# Mutations at the interface between a nanobody and peptide-methionine (R)-S-oxide reductase

The nanobody covers a surface of peptide-methionine (R)-S-oxide reductase that runs from a helix bearing aromatic and acidic side chains, across a proline-containing loop, to a patch of strands and neighbouring loops.

Target sequence: MKTLSEFEKYVLLEKGTEAPFSGEYNDFFEDGIYVCKMCEMPLFTSDSKFSGHCGWPSFDSSIENNVKEVLDRDGVRTEIICNHCNSHLGHVFRGEGFTAKNTRHCVNSVSLIFIPKESVK

Starting nanobody: EVQLVESGGGLVQPGRSLTLSCAASGFTVSDYDMGWYRQAPGKQRELVAAIVGEFILYADSVKGRFTISRDNAKNSIYLQMNSLRPEDTALYYCARWPPGRGDDDVVWGQGTQVTVSS

Modelled complex:
Amino acid sequence: MKTLSEFEKYVLLEKGTEAPFSGEYNDFFEDGIYVCKMCEMPLFTSDSKFSGHCGWPSFDSSIENNVKEVLDRDGVRTEIICNHCNSHLGHVFRGEGFTAKNTRHCVNSVSLIFIPKESVK
Amino acid sequence: EVQLVESGGGLVQPGRSLTLSCAASGFTVSDYDMGWYRQAPGKQRELVAAIVGEFILYADSVKGRFTISRDNAKNSIYLQMNSLRPEDTALYYCARWPPGRGDDDVVWGQGTQVTVSS
Repeated sequence: MKTLSEFEKYVLLEKGTEAPFSGEYNDFFEDGIYVCKMCEMPLFTSDSKFSGHCGWPSFDSSIENNVKEVLDRDGVRTEIICNHCNSHLGHVFRGEGFTAKNTRHCVNSVSLIFIPKESVK
Repeated sequence: EVQLVESGGGLVQPGRSLTLSCAASGFTVSDYDMGWYRQAPGKQRELVAAIVGEFILYADSVKGRFTISRDNAKNSIYLQMNSLRPEDTALYYCARWPPGRGDDDVVWGQGTQVTVSS
């Protein structure tokens, strides 16, 4: 079990949200994969990351079935969680037209760890 | 109507202090996450300080010099800025967003200019 800071617990376990435009991965576009902060399940690839201009990292698709969608407690938005450990990731939105997949996973940087693609040199 | 009104900016010499105020109307400040951001010409908006749930967060560049606070009776937040430097020169904005909700419903004030110059 990974040791989490109190703020990480607030986001991952208590469904808190990091401040907009503050996250490590908000303006970050390096090659690699993003895994769950809690359990390290692969969630997103860098190929799916795009600039949504929303203040949080945005991805247009997830890896396999590793991200689960649940109705948010507000009854309107769709929450996304890690399908392995149920940690809070953020929300998903559809119909906005930012990419051809027409889907935006809006994710807290705090919920993710970036694993760089290994380079040949 | 939800509004945020910043005040307290001005021209000051390096090493001096300013206090910024953000008066909120149309909502209760204790019900929301709130913060101070700044934007210098030609740069992206950056977080300066925030109250997020029970957490107080600061940008590394301002830790130990700036203090965010909240006064529920005045429905306001404040930014005490000490030991000001020329690189703190920017338009400072107050913002609020709902706790536990993502990327929508961020409300911004119009901003107050802080200029640090000798």

All structures and shifts in binding come from computation, and none has been checked by experiment. Residues are numbered sequentially along each chain, without an antibody scheme. Each step mutates the parent, the best design so far; mutated residues are the binder's, and their contact partners are the target's.

## Tryptophan in place of Asp104

Asp104, in CDR3, only grazes target Trp56 and Arg77. With tryptophan, predicted affinity is essentially unchanged. The indole lies against target Phe93 while binder Asp103 loses that contact, suggesting an even exchange. The parent stays.

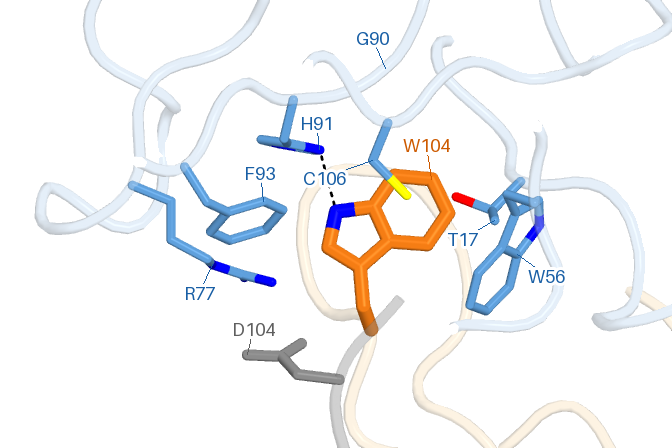
Tryptophan (orange) in place of Asp104 (gray), with target residues, including Trp56, Arg77 and Phe93, in blue. Only one of the repeated predictions is pictured each time, with dashes for its possible hydrogen bonds; the description keeps to bonds found in a majority of the models.

## Tyrosine in place of Phe55

Phe55, in CDR2, rests on Glu6, Phe7 and Tyr10 of the target helix. Predicted affinity is lower with tyrosine, so phenylalanine remains. No reliable pose emerges, though the added hydroxyl may be costly to bury here.

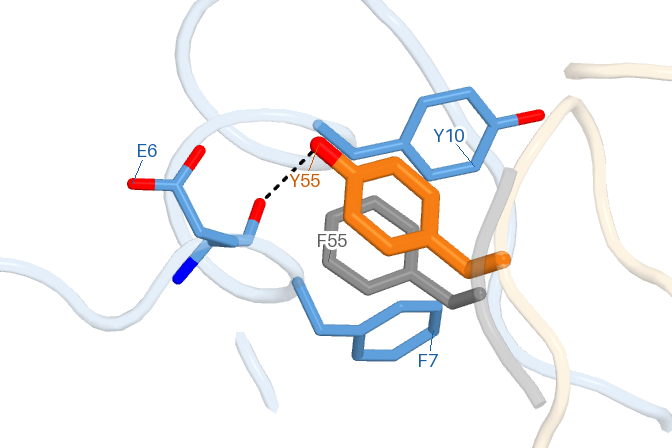
Tyrosine in place of Phe55, with target Glu6, Phe7 and Tyr10.

## Valine in place of Pro98 and histidine in place of Gly100

In CDR3, Pro98 has no stable partner, and Gly100 skims several target residues, including Thr17, Arg77 and His91. The pair has higher predicted affinity and becomes the parent.

The pose shifts. His100 settles against target Thr17, Trp56, Gly90, His91, Phe93 and Cys106 and hydrogen-bonds to His91 and Asn108, while Val98 just brushes Trp56. Binder Trp97 and Pro99 also gain contacts. Filling this site plausibly helps, but removing a proline may also reshape the loop, so neither mutation can be credited alone.

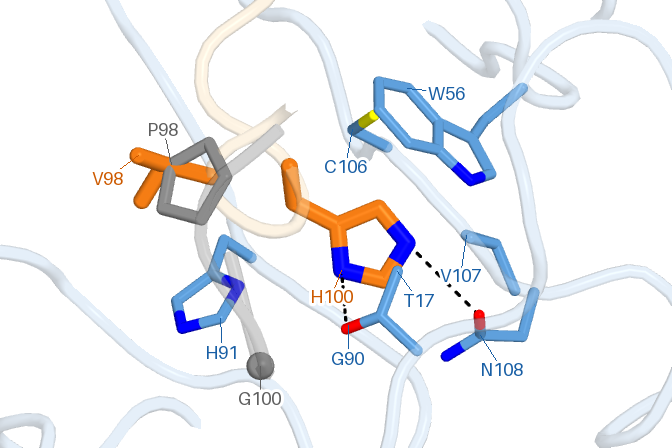
Valine and histidine in place of Pro98 and Gly100, with the old binder overlaid on the new pose near target Thr17, Trp56 and His91.

## Proline in place of Leu57

Leu57, in CDR2, touches target Phe7. Predicted affinity hardly moves, and leucine is retained. Proline gives up the contact, which therefore seems to contribute little.

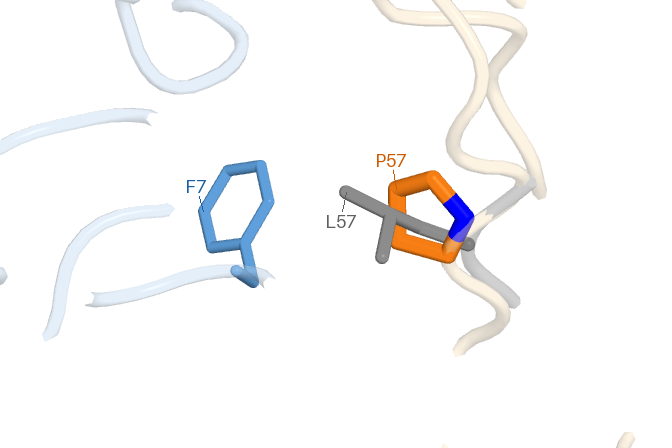
Proline in place of Leu57, with target Phe7.

## Glycine in place of Val106

Val106, in CDR3, scarcely reaches target Pro20. Removing its side chain leaves predicted affinity similar, and the parent stands. Glycine makes no stable contact, but little is given up, and binder Arg45 now meets target Phe21.

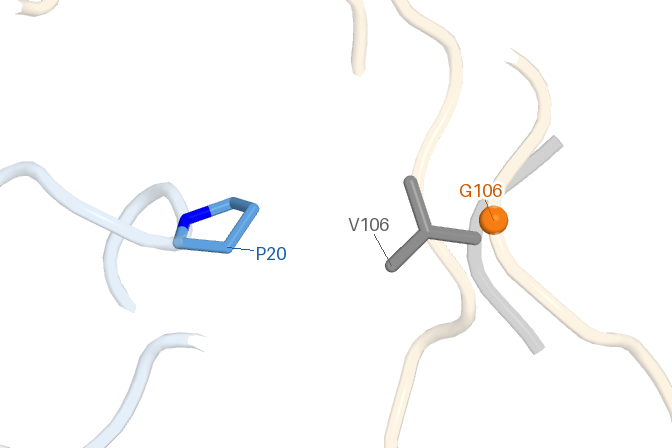
Glycine in place of Val106, with target Pro20.

## Glutamate in place of Phe55

Phe55 still covers target Glu6, Phe7 and Tyr10. Glutamate gives far lower predicted affinity and is dropped. The complex cannot be modelled with confidence; a likely cost is exchanging aromatic packing for a negative charge near Glu6.

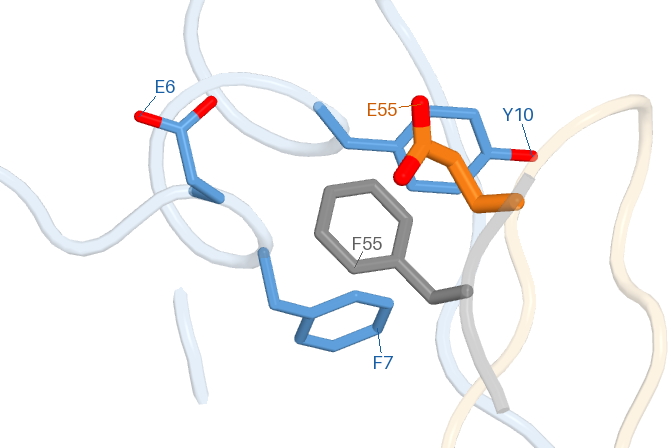
Glutamate in place of Phe55, with target Glu6, Phe7 and Tyr10.

## Tyrosine in place of Asp33 and aspartate in place of Pro99

Asp33, in CDR1, grazes target Thr17; Pro99, in CDR3, rests on it and makes a backbone hydrogen bond to Arg77. Predicted affinity is lower, and neither mutation is kept.

Tyr33 contacts target Thr17 and hydrogen-bonds to Tyr10, and Asp99 forms a salt bridge with Arg77. These gains do not explain the result, although stripping water from Asp99 may cost more than its bridge returns.

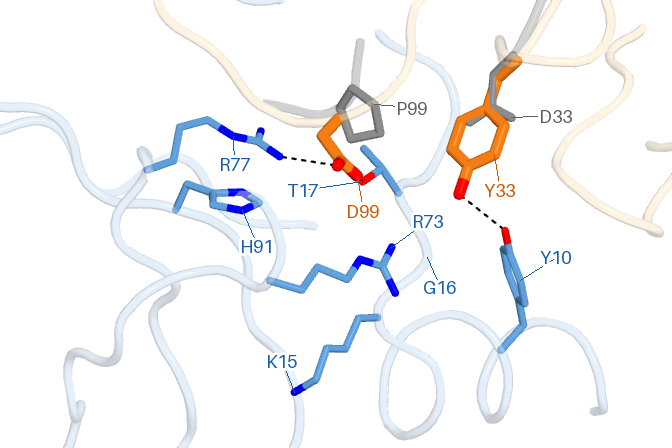
Tyrosine and aspartate in place of Asp33 and Pro99, with target Tyr10, Thr17 and Arg77.

## Leucine in place of Ala50

Ala50, in CDR2, lies just within reach of target Ala19. Predicted affinity is far lower with leucine, so alanine stays. Without a dependable pose, crowding by the larger side chain is only a conjecture.

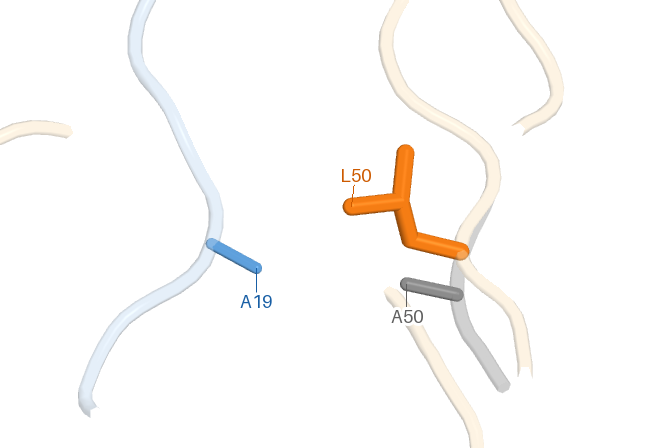
Leucine in place of Ala50, with target Ala19.

## Methionine in place of Pro99

Pro99 contacts target Thr17 and, through its backbone, Arg77. Methionine gives far higher predicted affinity and is carried forward.

Met99 keeps both contacts and adds target Trp56, Gly90, Cys106, Val107 and Asn108. Binder His100 leaves Thr17, Trp56 and Gly90 and makes a backbone hydrogen bond to target Arg104, while binder Arg101 bonds to the backbone of target Arg94 and touches Glu96. The flexible, nonpolar methionine probably fits the site beside Trp56 better than the histidine it displaces.

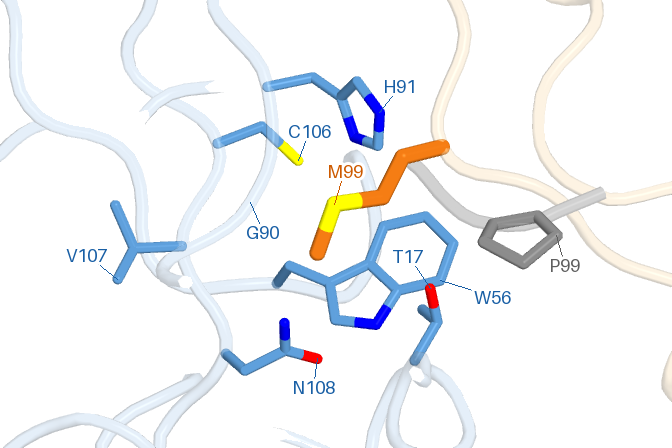
Methionine in place of Pro99, with target Thr17, Trp56 and Cys106.

## Methionine in place of Gly53

Gly53, in CDR2, lightly touches target Tyr10. The mutation lowers predicted affinity and is set aside. Met53 does lie against Tyr10, so contacts offer no explanation; the loop may need glycine's backbone freedom.

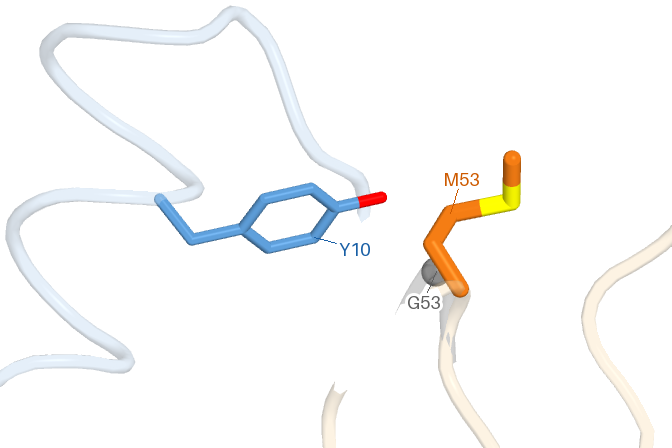
Methionine in place of Gly53, with target Tyr10.

## Tyrosines in place of Trp97 and Arg101

In CDR3, Trp97 sits on target Ala19, Pro20 and Trp56, while Arg101 contacts Phe93 and Glu96 and hydrogen-bonds to the Arg94 backbone. Predicted affinity is far lower, and the parent is retained. Both tyrosines keep the packing partners, but the hydrogen bond disappears. That loss and the smaller ring at 97 may both contribute.

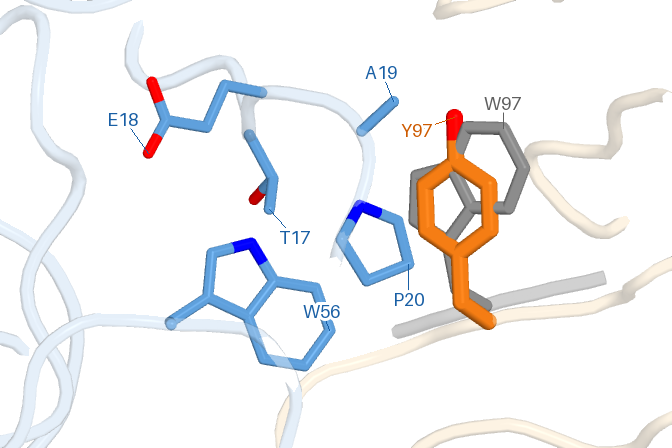
Tyrosine in place of Trp97, with target Ala19, Pro20 and Trp56.

## Leucine in place of Val52 and isoleucine in place of Val106

Val52, in CDR2, meets target Phe7 and Tyr10, and Val106 meets Pro20. Predicted affinity holds level, so both valines stay. Leu52 adds a backbone hydrogen bond to Tyr10 and Ile106 reaches Phe21 and Trp56, showing that extra contacts need not improve a design.

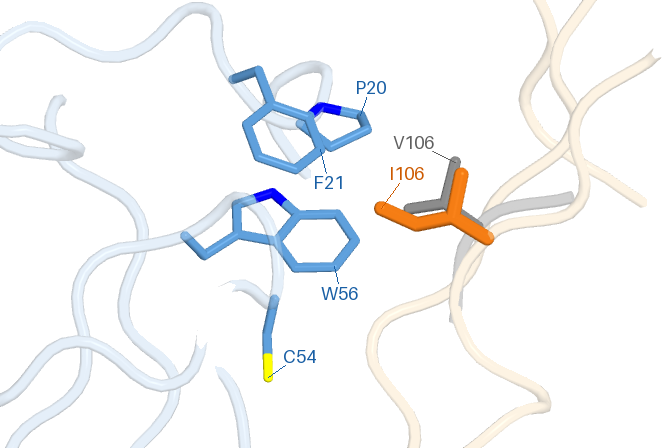
Isoleucine in place of Val106, with target Pro20, Phe21 and Trp56.

## Tyrosine in place of Trp97

Trp97, spanning target Ala19, Pro20 and Trp56, now changes alone. Predicted affinity is lower, and tryptophan remains. Tyrosine has the same partners but presumably covers them less fully. The decline is smaller than with both tyrosines, implying that replacing Arg101 adds to that pair's loss.

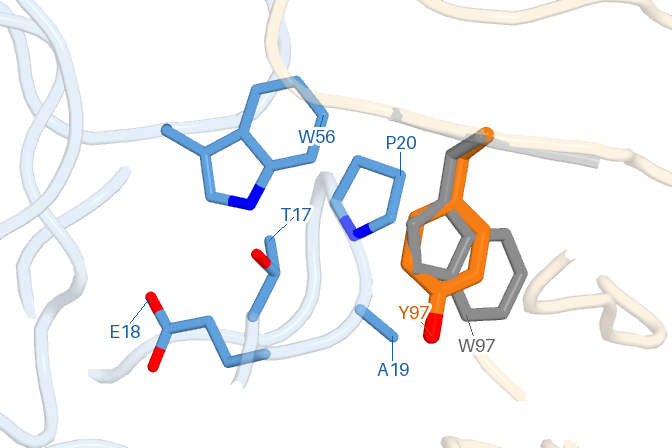
Tyrosine in place of Trp97, with target Thr17, Ala19, Pro20 and Trp56.

## Lysine in place of Leu57 and glycine in place of His100

Leu57 touches target Phe7, and the His100 backbone bonds to Arg104. No clear change in predicted affinity follows, and the parent stands. Both contacts survive, suggesting that the histidine ring is dispensable once Met99 is present.

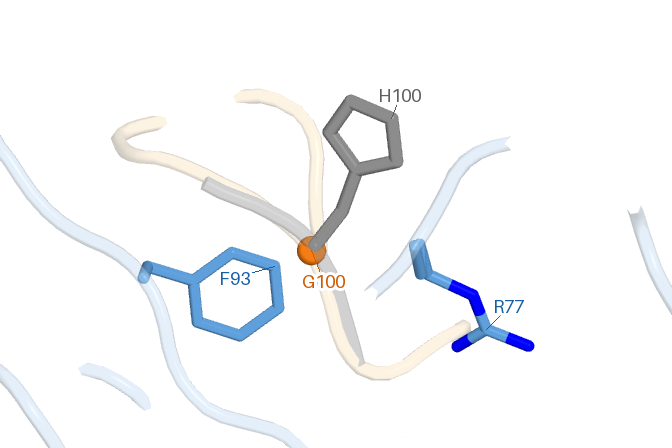
Glycine in place of His100, with target Arg77 and Phe93.

## Phenylalanine in place of Leu57

Target Phe7 is again the partner of Leu57. The variant roughly matches the parent in predicted affinity and is not adopted. Phenylalanine keeps the contact, with no apparent advantage from pairing two rings.

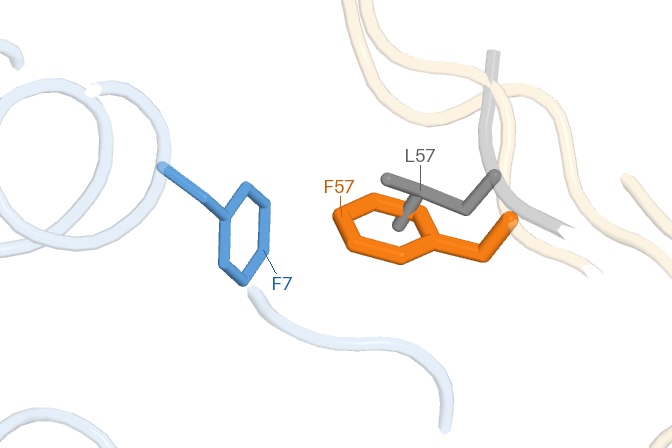
Phenylalanine in place of Leu57, with target Phe7.

## Arginine in place of Glu54

Glu54, in CDR2, makes no lasting target contact. With arginine, predicted affinity is higher, and this variant becomes the parent. Arg54 forms a salt bridge with target Glu14. Reversing the charge probably suits a helix that carries both Glu6 and Glu14.

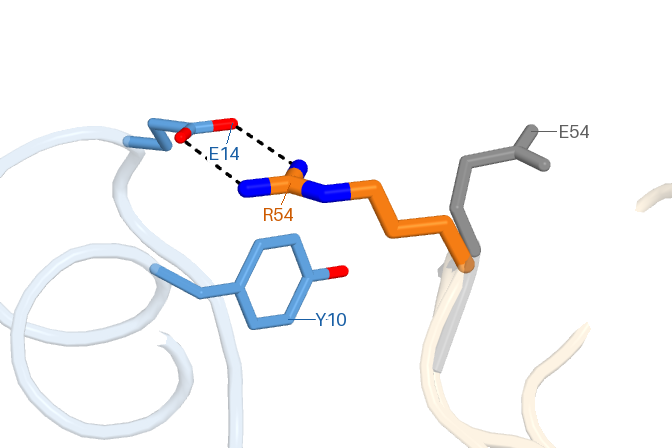
Arginine in place of Glu54, with target Tyr10 and Glu14.

## Isoleucines in place of Phe55 and Met99

Phe55 lies on target Glu6, Phe7 and Tyr10, and Met99 on Thr17, Trp56, Gly90, His91 and Cys106. Predicted affinity is far lower, and both mutations are dropped. Ile55 keeps its partners, whereas Ile99 trades Gly90 and His91 for Phe93. A branched side chain may reproduce neither the flat ring nor methionine's reach, but the effects cannot be separated.

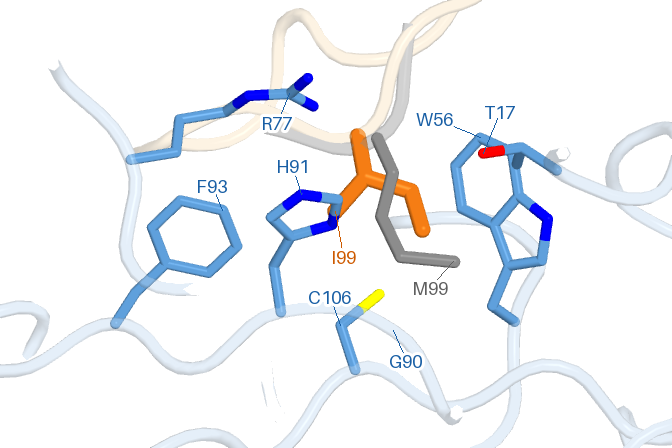
Isoleucine in place of Met99, with target Trp56, Gly90, His91 and Phe93.

## Glutamine in place of Met99 and alanine in place of His100

Met99 fills the site beside target Trp56, while His100 leans on Arg77 and bonds to Arg104. Predicted affinity is about the same, leaving the parent in place. Gln99 retains Thr17, Trp56 and Cys106 and hydrogen-bonds to His91, and Ala100 preserves the backbone bond to Arg104. Glutamine's similar length probably lets it stand in for methionine.

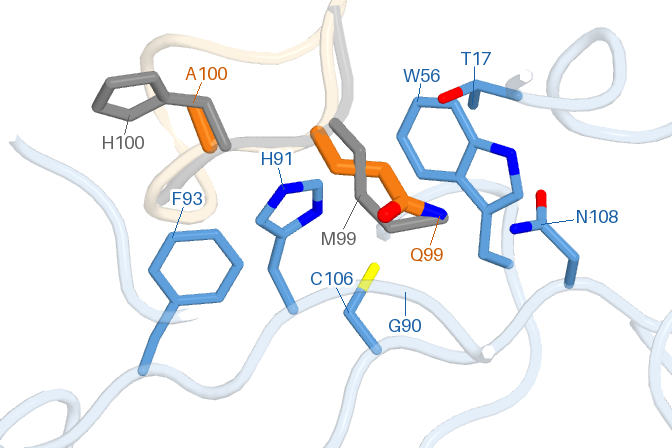
Glutamine and alanine in place of Met99 and His100, with target Trp56, His91 and Cys106.

## The resulting design and the target's preferences

The best design of the series carries Arg54, Val98, Met99 and His100. Its interface is modelled with confidence, and its predicted affinity is far higher than that of the start.

Final nanobody: EVQLVESGGGLVQPGRSLTLSCAASGFTVSDYDMGWYRQAPGKQRELVAAIVGRFILYADSVKGRFTISRDNAKNSIYLQMNSLRPEDTALYYCARWVMHRGDDDVVWGQGTQVTVSS

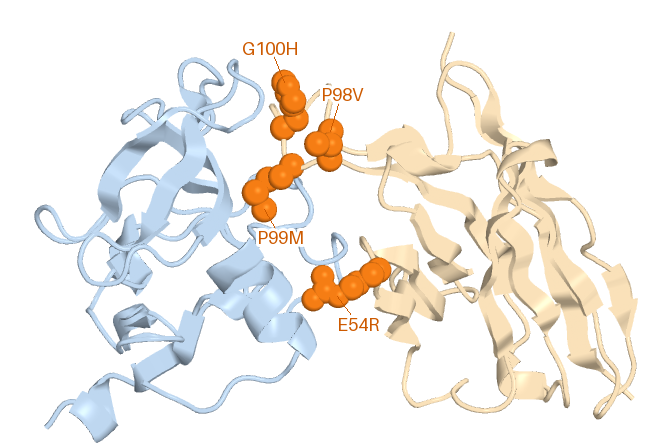
The whole final complex, with the target pale blue, the binder pale orange and side chains that differ from the start as orange spheres.

In CDR3, the predictions favor a long side chain at 99, unbranched near the backbone, reaching among target Thr17, Trp56, His91 and Cys106. Methionine serves, and glutamine is comparable alongside Ala100. They also favor tryptophan at 97 over target Ala19 and Pro20, and arginine at 101 bonded to the target backbone. Against the helix, they favor phenylalanine at 55 and arginine at 54, opposite target Glu14. Binder framework residues Tyr37, Leu47 and Trp108 cover the target loop from Ala19 to Ser22, but remain untested.

Binder positions 57, 104 and 106 appear tolerant, as does 100 once 99 is filled. The predictions argue against tyrosine or glutamate at 55, bulk at 50 or 53, and a smaller ring at 97. Aspartate and isoleucine at 99 are also suspect, although each appears only alongside a second mutation.